# Side chains at the interface of a minibinder and a deaminase-reductase domain

The target was a bacterial bifunctional deaminase-reductase C-terminal domain-containing protein from Solirubrobacterales.

Target sequence: MPPDRDRVRADDHRLPADRGRLLALARPGARPRAHRADPPTVLSDDRLTPLDAAAAPRPARDVVGALRLDEPVGDRPRVAAAMIVSADGRAQLTDRSVGLGNAADRALLRELRTGADAVLAGTRTLHAERYATLLDDDQREHRLAHGRAPHPVVVTVSRRLDVPVAEIPLFDEAGVPIVVATEEQTATLEGCDADVEVARFTPGTLDFPGVLAHLADAHGVRGVSCEGGPGLLRQLIAQECLDDLLVTVAPKLVAGETLTMLTGDRFGDTGIDLALADVHRAGDHLFLHYTREHP

Starting minibinder: MIRARAYIVNKSEEEIEEFLKRVEEKYGIEIEYKMREFDEGLSDYIDVKMEIDTDVPPEELEQELSKLGDVYIEDEEEEN

Folding the sequences together gives this model.
């Protein structure tokens, strides 16, 4: 039985009136409904539903488990990123962003590192944050008990292979696998006790689909946790390599000319639409889970 | 001696130098600095190391320097 197909608004992906200024970019007019009916939702698009205060709290491990970081997306690893912002949309890349988190946010980051085969971070993030040992003994034991290597592969990208390894303690951590994807063809990284691989791409070809393919093929990586920064995250999104975005919203107003969650060029005229998969609260913090598609 | 460090994106070395000169003029101080460019993903950042011999309180100087970007005073280099 065919549904009514005559005036299905067919020109582009239609978004209903989105949530105000946070999610909605200017959404012009009518859009045909998908197929037979809109997907079933718990909520009406034009009504406001409060958070369910009666729902039981979940540990961060269960929240991260729902991301399915052991299940690739087609031929590439699944990629999740977690970011924190103030209520007015500011993010920090240094120790000051620690003042935005709470115990639940720290637990979420801990569980992402425990459950991912790889951790991706920009060189500035590794440098500024003085990245060191990512996991404690309990996390490594948990990984081993679940058939994972004791350390996730740490992945970064440096087109010129210009990484300040002497100032990043992680590069001195024996037994830690690190992949540096680069277009440099001959230089090496020296003075590293970590198990460093220089993954060389033909000049002009280094991109995140290629990095992800390398991680899958050479390291058996099924899931990646991206820890930022804002520029790297923008690049992942622009290259359609981000599957899950976790946004912690801290109950703080920061103002000023500080960093935002994403930096770089605007995403076209309408931005990139997301689907809300879940929402959690811990104290006055909100924890938003967005996907590119409804789960 | 106050040692400060910044990891700056979206500014050139000339822009950083002009900013530091304005801070020097505002406080009547001299800022010794070194800068080096590094990669960040598929882009770049500038590592700025600063040494400042001054009586200006560290918190006030940090607040002013933060107009440049993410700046902090390095613990191992503070006078305590």
């Amino acid at each position: 039985m065919p549904p009514d197909r005559d005036r299905v608004r067919a020109d582009d992906h239609r978004l209903p009136a989105d949530r105000g200024r946070l999610l909605a970019l200017a959404r012009p007019g009518a859009r045909p409904r998908a197929h037979r009916a809109d997907p079933p939702t718990v909520l009406s698009d034009d009504r406001l539903t409060p958070l369910d205060a009666a729902a039981a709290p979940r540990p961060a491990r269960d929240v991260v488990g729902a991301l399915r970081l052991d299940e690739p997306v087609g031929d590439r690893p699944r990629v999740a990123a977690a970011m924190i912002v103030s209520a007015d949309g500011r993010a920090q890349l240094t120790d000051r962003s620690v003042g935005l988190g709470n115990a639940a946010d720290r637990a979420l980051l801990r569980e992402l590192r425990t459950g991912a085969d790889a951790v991706l971070a920009g060189t500035r993030t590794l440098h500024a944050e003085r990245y060191a040992t990512l996991l404690d003994d309990d996390q490594r034991e948990h990984r081993l008990a679940h058939g994972r290597a004791p350390h996730p592969v740490v992945v970064t990208v440096s087109r010129r292979l210009d990484v300040p390894v002497a100032e990043i303690p992680l590069f001195d951590e024996a037994g830690v696998p690190i992949v540096v994807a680069t277009e440099e063809q001959t230089a090496t990284l020296e003075g590293c006790d970590a198990d460093v691989e220089v993954a060389r791409f033909t000049p002009g070809t280094l991109d995140f689909p290629g990095v992800l393919a390398h991680l899958a093929d050479a390291h058996g990586v099924r899931g990646v946790s991206c820890e930022g920064g804002p520029g790297l995250l923008r690049q992942l999104i622009a290259q359609e390599c981000l599957d899950d975005l976790l946004v912690t919203v801290a109950p703080k107003l920061v103002a000023g000319e500080t960093l935002t969650m994403l930096t770089g060029d605007r995403f076209g005229d309408t931005g990139i639409d997301l689907a809300l998969a879940d929402v959690h609260r811990a104290g006055d913090h909100l924890f938003l889970h967005y996907t590119r598609e409804h789960p | 001696m106050i040692r400060a460090r910044a990891y700056i994106v979206n500014k050139s070395e000339e822009e950083i130098e002009e900013f530091l000169k304005r801070v020097e003029e505002k406080y009547g101080i001299e800022i010794e600095y070194k800068m080096r460019e590094f990669d960040e993903g598929l882009s770049d950042y500038i590592d700025v190391k600063m040494e400042i011999d001054t009586d200006v309180p560290p918190e006030e100087l940090e607040q002013e320097l933060s107009k440049l970007g993410d700046v902090y005073i390095e613990d191992e280099e503070e006078e305590n």

All structures and outcomes here were computed rather than measured, so they are plausible but untested predictions.

## The second and third strands and the loop between them

Binding under D47P, in the binder's third strand, was predicted to be severely impaired relative to the starting design, which remained the parent (the best design so far). D47 had rested against target H127, close to the like charge of target E167. Proline removed that charge, but the variant could not be placed reliably. Lacking a backbone NH, proline may have disrupted the strand.

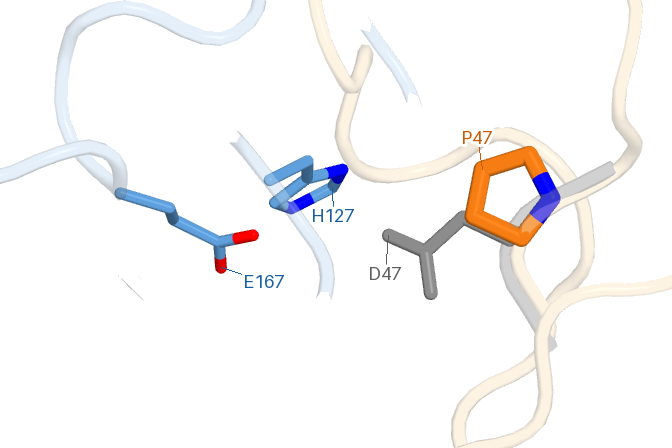
D47P overlaid on the parent's pose near target H127 and E167, with the old side chain gray, the new one orange and target residues blue. Here and below, any dashes link polar atoms that lie close in one sampled model; only those that persist from model to model count as bonds in the text.

In the L42G variant, the modelled bond with the target was weaker than in the parent. From its loop, binder L42 had packed against target L206 and Q235, and its backbone had hydrogen-bonded to Q235. No dependable pose emerged for glycine, which presumably left that surface uncovered.

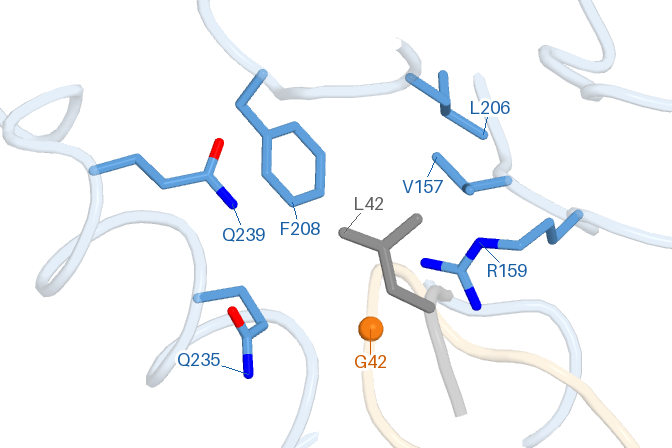
L42G beside target V157, L206, F208 and Q235.

Relative to the parent, F38I with D44L was predicted to bind worse. In the binder's second strand, F38 had lain against target D162 and P164; in the third, D44 had formed a salt bridge with target R160. Losing either the ring or the charge could have mattered, but the pose was uncertain and neither replacement was tried alone.

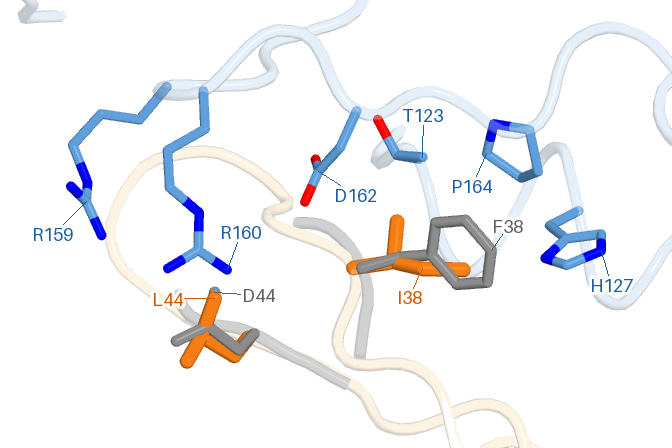
F38I and D44L with target R160, D162 and P164.

For the L42S variant, predicted affinity fell relative to the parent. Its placement was unresolved, but small, polar serine seemed no more able than glycine to replace leucine's nonpolar contact with target L206.

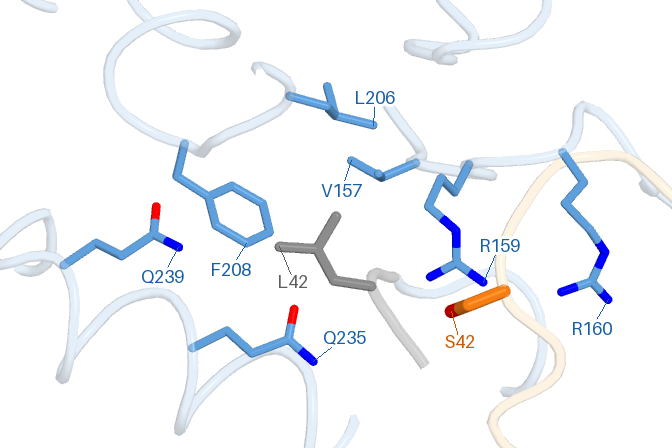
L42S overlaid on the parent's pose near target L206, F208 and Q235.

For Y45Q, the computed verdict on binding was unfavorable. Binder Y45, in the third strand, had packed against T123, R124 and H127 of a target helix and hydrogen-bonded to H127. Glutamine can form hydrogen bonds but lacks a broad ring, a possible explanation that the uncertain pose could not confirm.

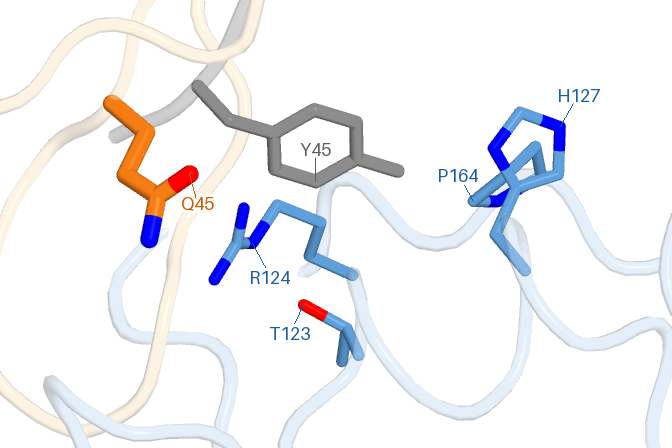
Y45Q beside target T123, R124 and H127.

## The sheet facing target R124 and H127

For Y7F, in the binder's first strand, the model expected binding to rise, and this design became the parent. Phenylalanine kept the packing against target R124, H127 and A128 and the backbone hydrogen bond to R124, while giving up tyrosine's hydrogen bond to target R130. Binder F38 also gained contact with target H127. Perhaps the hydroxyl had cost more to strip of water than its hydrogen bond repaid.

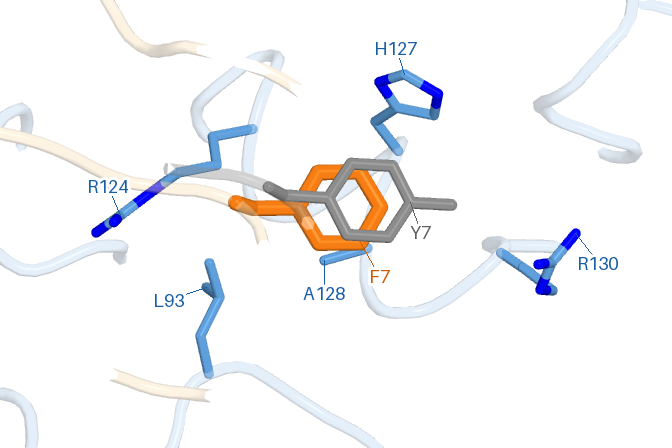
Y7F with target R124, H127, A128 and R130.

Binding under S43E and D47Y together was predicted to improve, and both were carried forward. Binder loop position 43 merely went from grazing target Q235 to grazing target G231. At position 47, tyrosine kept the contact with target H127 and replaced a like-charge encounter with target E167 by packing and a hydrogen bond. That looked the likelier contributor, although this design could not separate the two.

Elsewhere, binder R5 exchanged its salt bridge to target E167 for contacts with A128 and R130, and binder Y72 reached target A128. Target R124 lost its hydrogen bond to the backbone of binder F7 and its contact with binder V9.

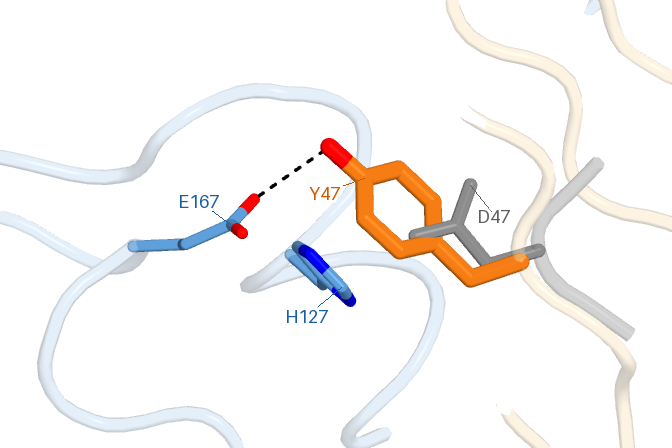
D47Y beside target H127 and E167.

In the Y45L variant, the computed association was much weaker than in the parent. Tyrosine had leaned on target R124 and hydrogen-bonded to H127, whereas leucine yielded no trustworthy pose. Hydrophobic bulk alone apparently did not suit this polar patch.

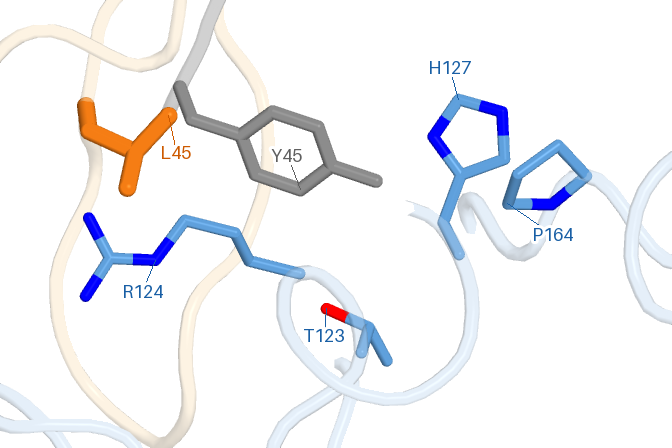
Y45L near target T123, R124 and H127.

Relative to the parent, the reversal F7Y probably bound worse, according to the model. Both rings touched target R124, H127 and A128, and binder V9 even regained contact with R124. The contacts did not explain the decline, but it agreed with the earlier preference for phenylalanine.

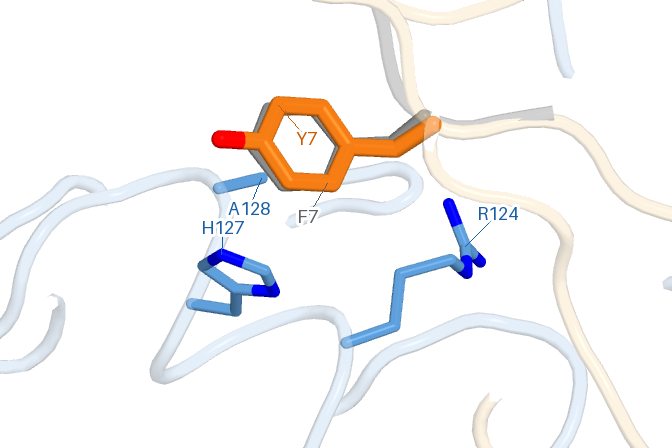
F7Y with target R124, H127 and A128.

For the Y47D variant, predicted affinity dropped below the parent's. Aspartate gave up the packing on target H127 and E167 and the hydrogen bond to E167, again bringing two negative charges together. Among other shifts, binder R5 recovered its salt bridge to target E167, which was not enough. Because binder E43 stayed in place, this reversal isolated a benefit of tyrosine over aspartate.

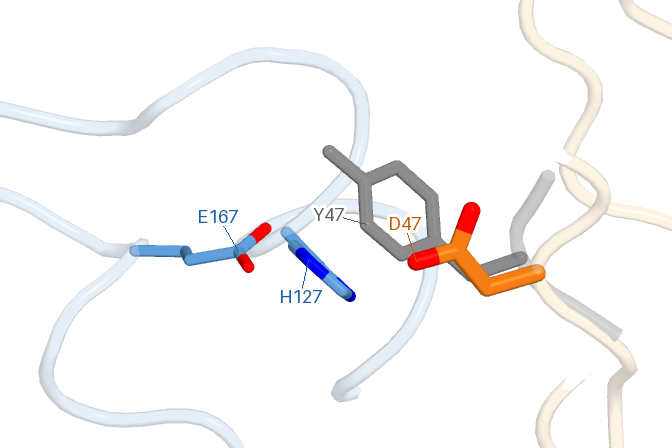
Y47D beside target H127 and E167.

With F7A, the predicted verdict on binding was neutral, and the parent kept F7. Alanine still touched target R124 and A128 and made a backbone hydrogen bond to R124, but no longer reached H127. Binder Y47 lost its contacts with target E167, while binder V9, D39 and L42 gained others. The ring at position 7 thus seemed dispensable, perhaps because those gains offset the losses.

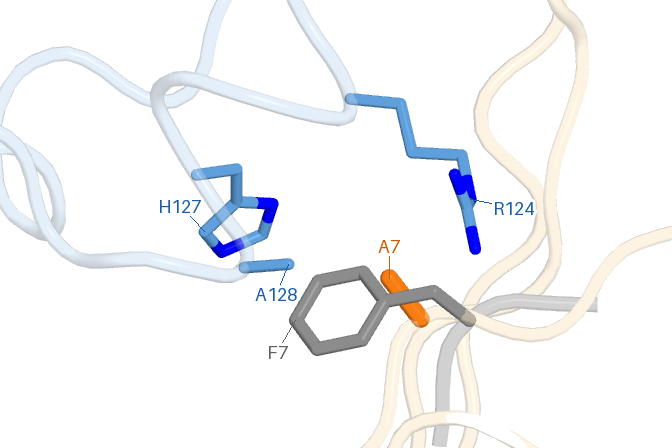
F7A with target R124, H127 and A128.

For Y45E, the model expected binding to fall. Glutamate formed a salt bridge with target R124 in place of tyrosine's packing there and its hydrogen bond to H127. Some contacts appeared elsewhere, but binder L42 left target Q235 and binder Y47 lost its hydrogen bond to target E167. A complementary charge apparently could not stand in for the phenol ring.

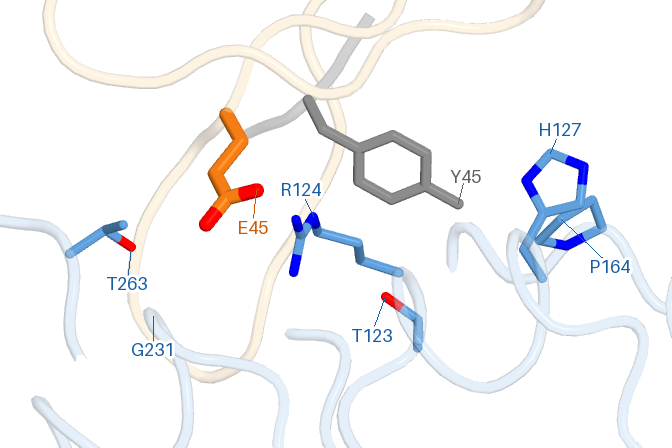
Y45E near target T123, R124 and H127.

## The loop near target Q235 and the strand leading into it

Binding under L42W was predicted to be greatly improved, and this design became the parent. Leucine had by then been packing only against target Q235, whereas tryptophan spanned target V157, L206, D207, F208 and Q235. Its broad indole ring probably covered this largely nonpolar patch more fully, a reading consistent with the losses for glycine and serine.

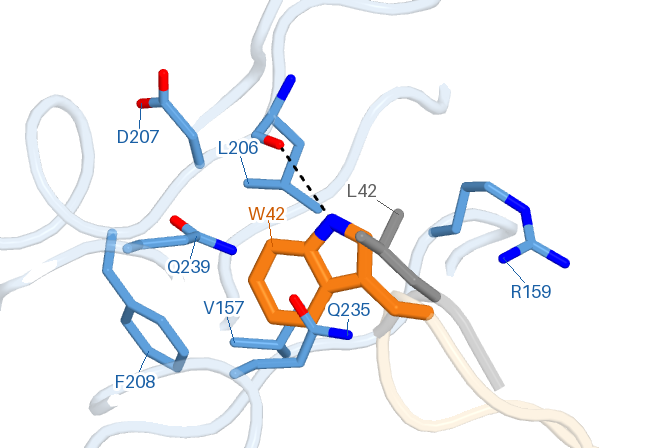
L42W among target V157, L206, D207, F208 and Q235.

In the variant combining E43N and N80H, modelled binding was about as strong as in the parent, and neither replacement was kept. Binder position 43 only brushed target G231 with either side chain, and the binder's C-terminal residue made no lasting contact before or after.

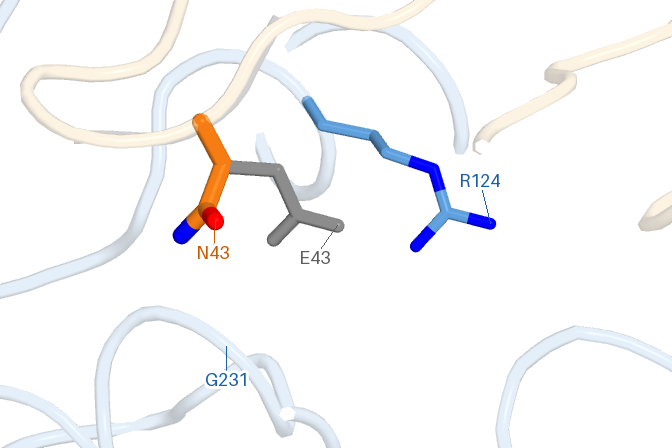
E43N near target R124 and G231.

Relative to the parent, E43D was predicted to bind about equally well, so E43 stayed. The shorter acid likewise only skimmed target G231. Binder G41 gained a backbone hydrogen bond with target V157, while binder E40 lost its bond to the backbone of target T123, possibly an even exchange.

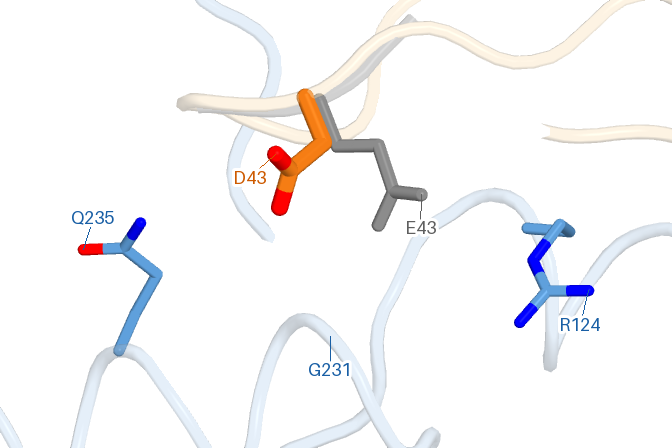
E43D near target R124, G231 and Q235.

For the variant carrying F38M and D39T, predicted affinity fell far below the parent's. Binder F38 had touched target H127, D162 and P164, but methionine reached only P164. Binder D39 had nestled against a target loop, hydrogen-bonding to S158 and the backbone of R159 and R160, and forming a salt bridge with R160. Threonine made hydrogen bonds of its own, including to target R160 and D162, but had no charge to offer. Binder R36 also lost its salt bridge to target D162. Either replacement, or both, could have caused the decline.

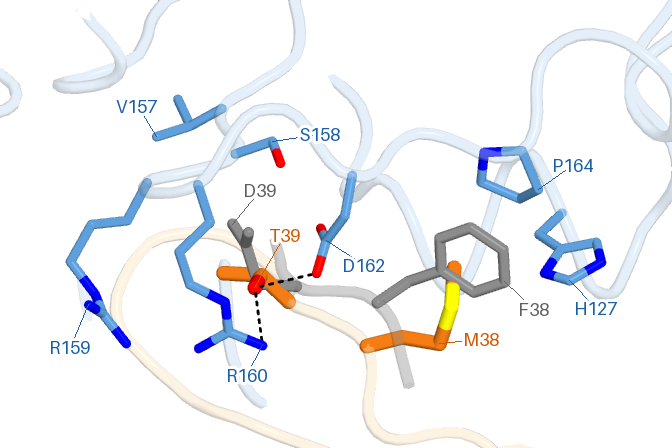
F38M and D39T with target H127, S158, R159, R160, D162 and P164.

## The interface as a whole

The best design carried Y7F, L42W, S43E and D47Y. It was predicted to bind far better than the start, with a confidently modelled interface.

Final sequence: MIRARAFIVNKSEEEIEEFLKRVEEKYGIEIEYKMREFDEGWEDYIYVKMEIDTDVPPEELEQELSKLGDVYIEDEEEEN

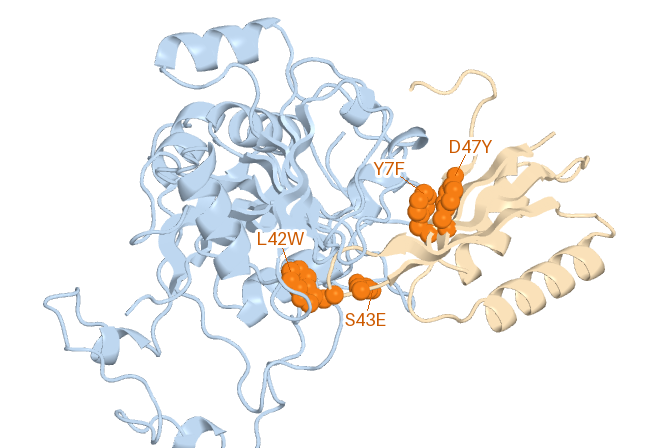
The final complex, with the target pale blue, the binder pale orange and side chains that differ from the start as orange spheres.

Against this target, the predictions favored a large aromatic side chain at binder position 42, where tryptophan covered the patch around target V157, L206 and F208. They also favored tyrosines at binder positions 45 and 47, combining packing with hydrogen bonds to target H127 and E167, respectively. At binder position 7, a nonpolar side chain was preferred, with alanine serving about as well as phenylalanine. Position 43 tolerated glutamate, aspartate or asparagine.

The predictions also supported keeping binder F38 against target P164 and the acidic binder residues D39 and D44 beside target R159 and R160, although these were changed only in pairs. They disfavored small residues at binder position 42, tyrosine at 7, glutamine, leucine or glutamate at 45, and, at 47, either a proline within the strand or an aspartate facing target E167.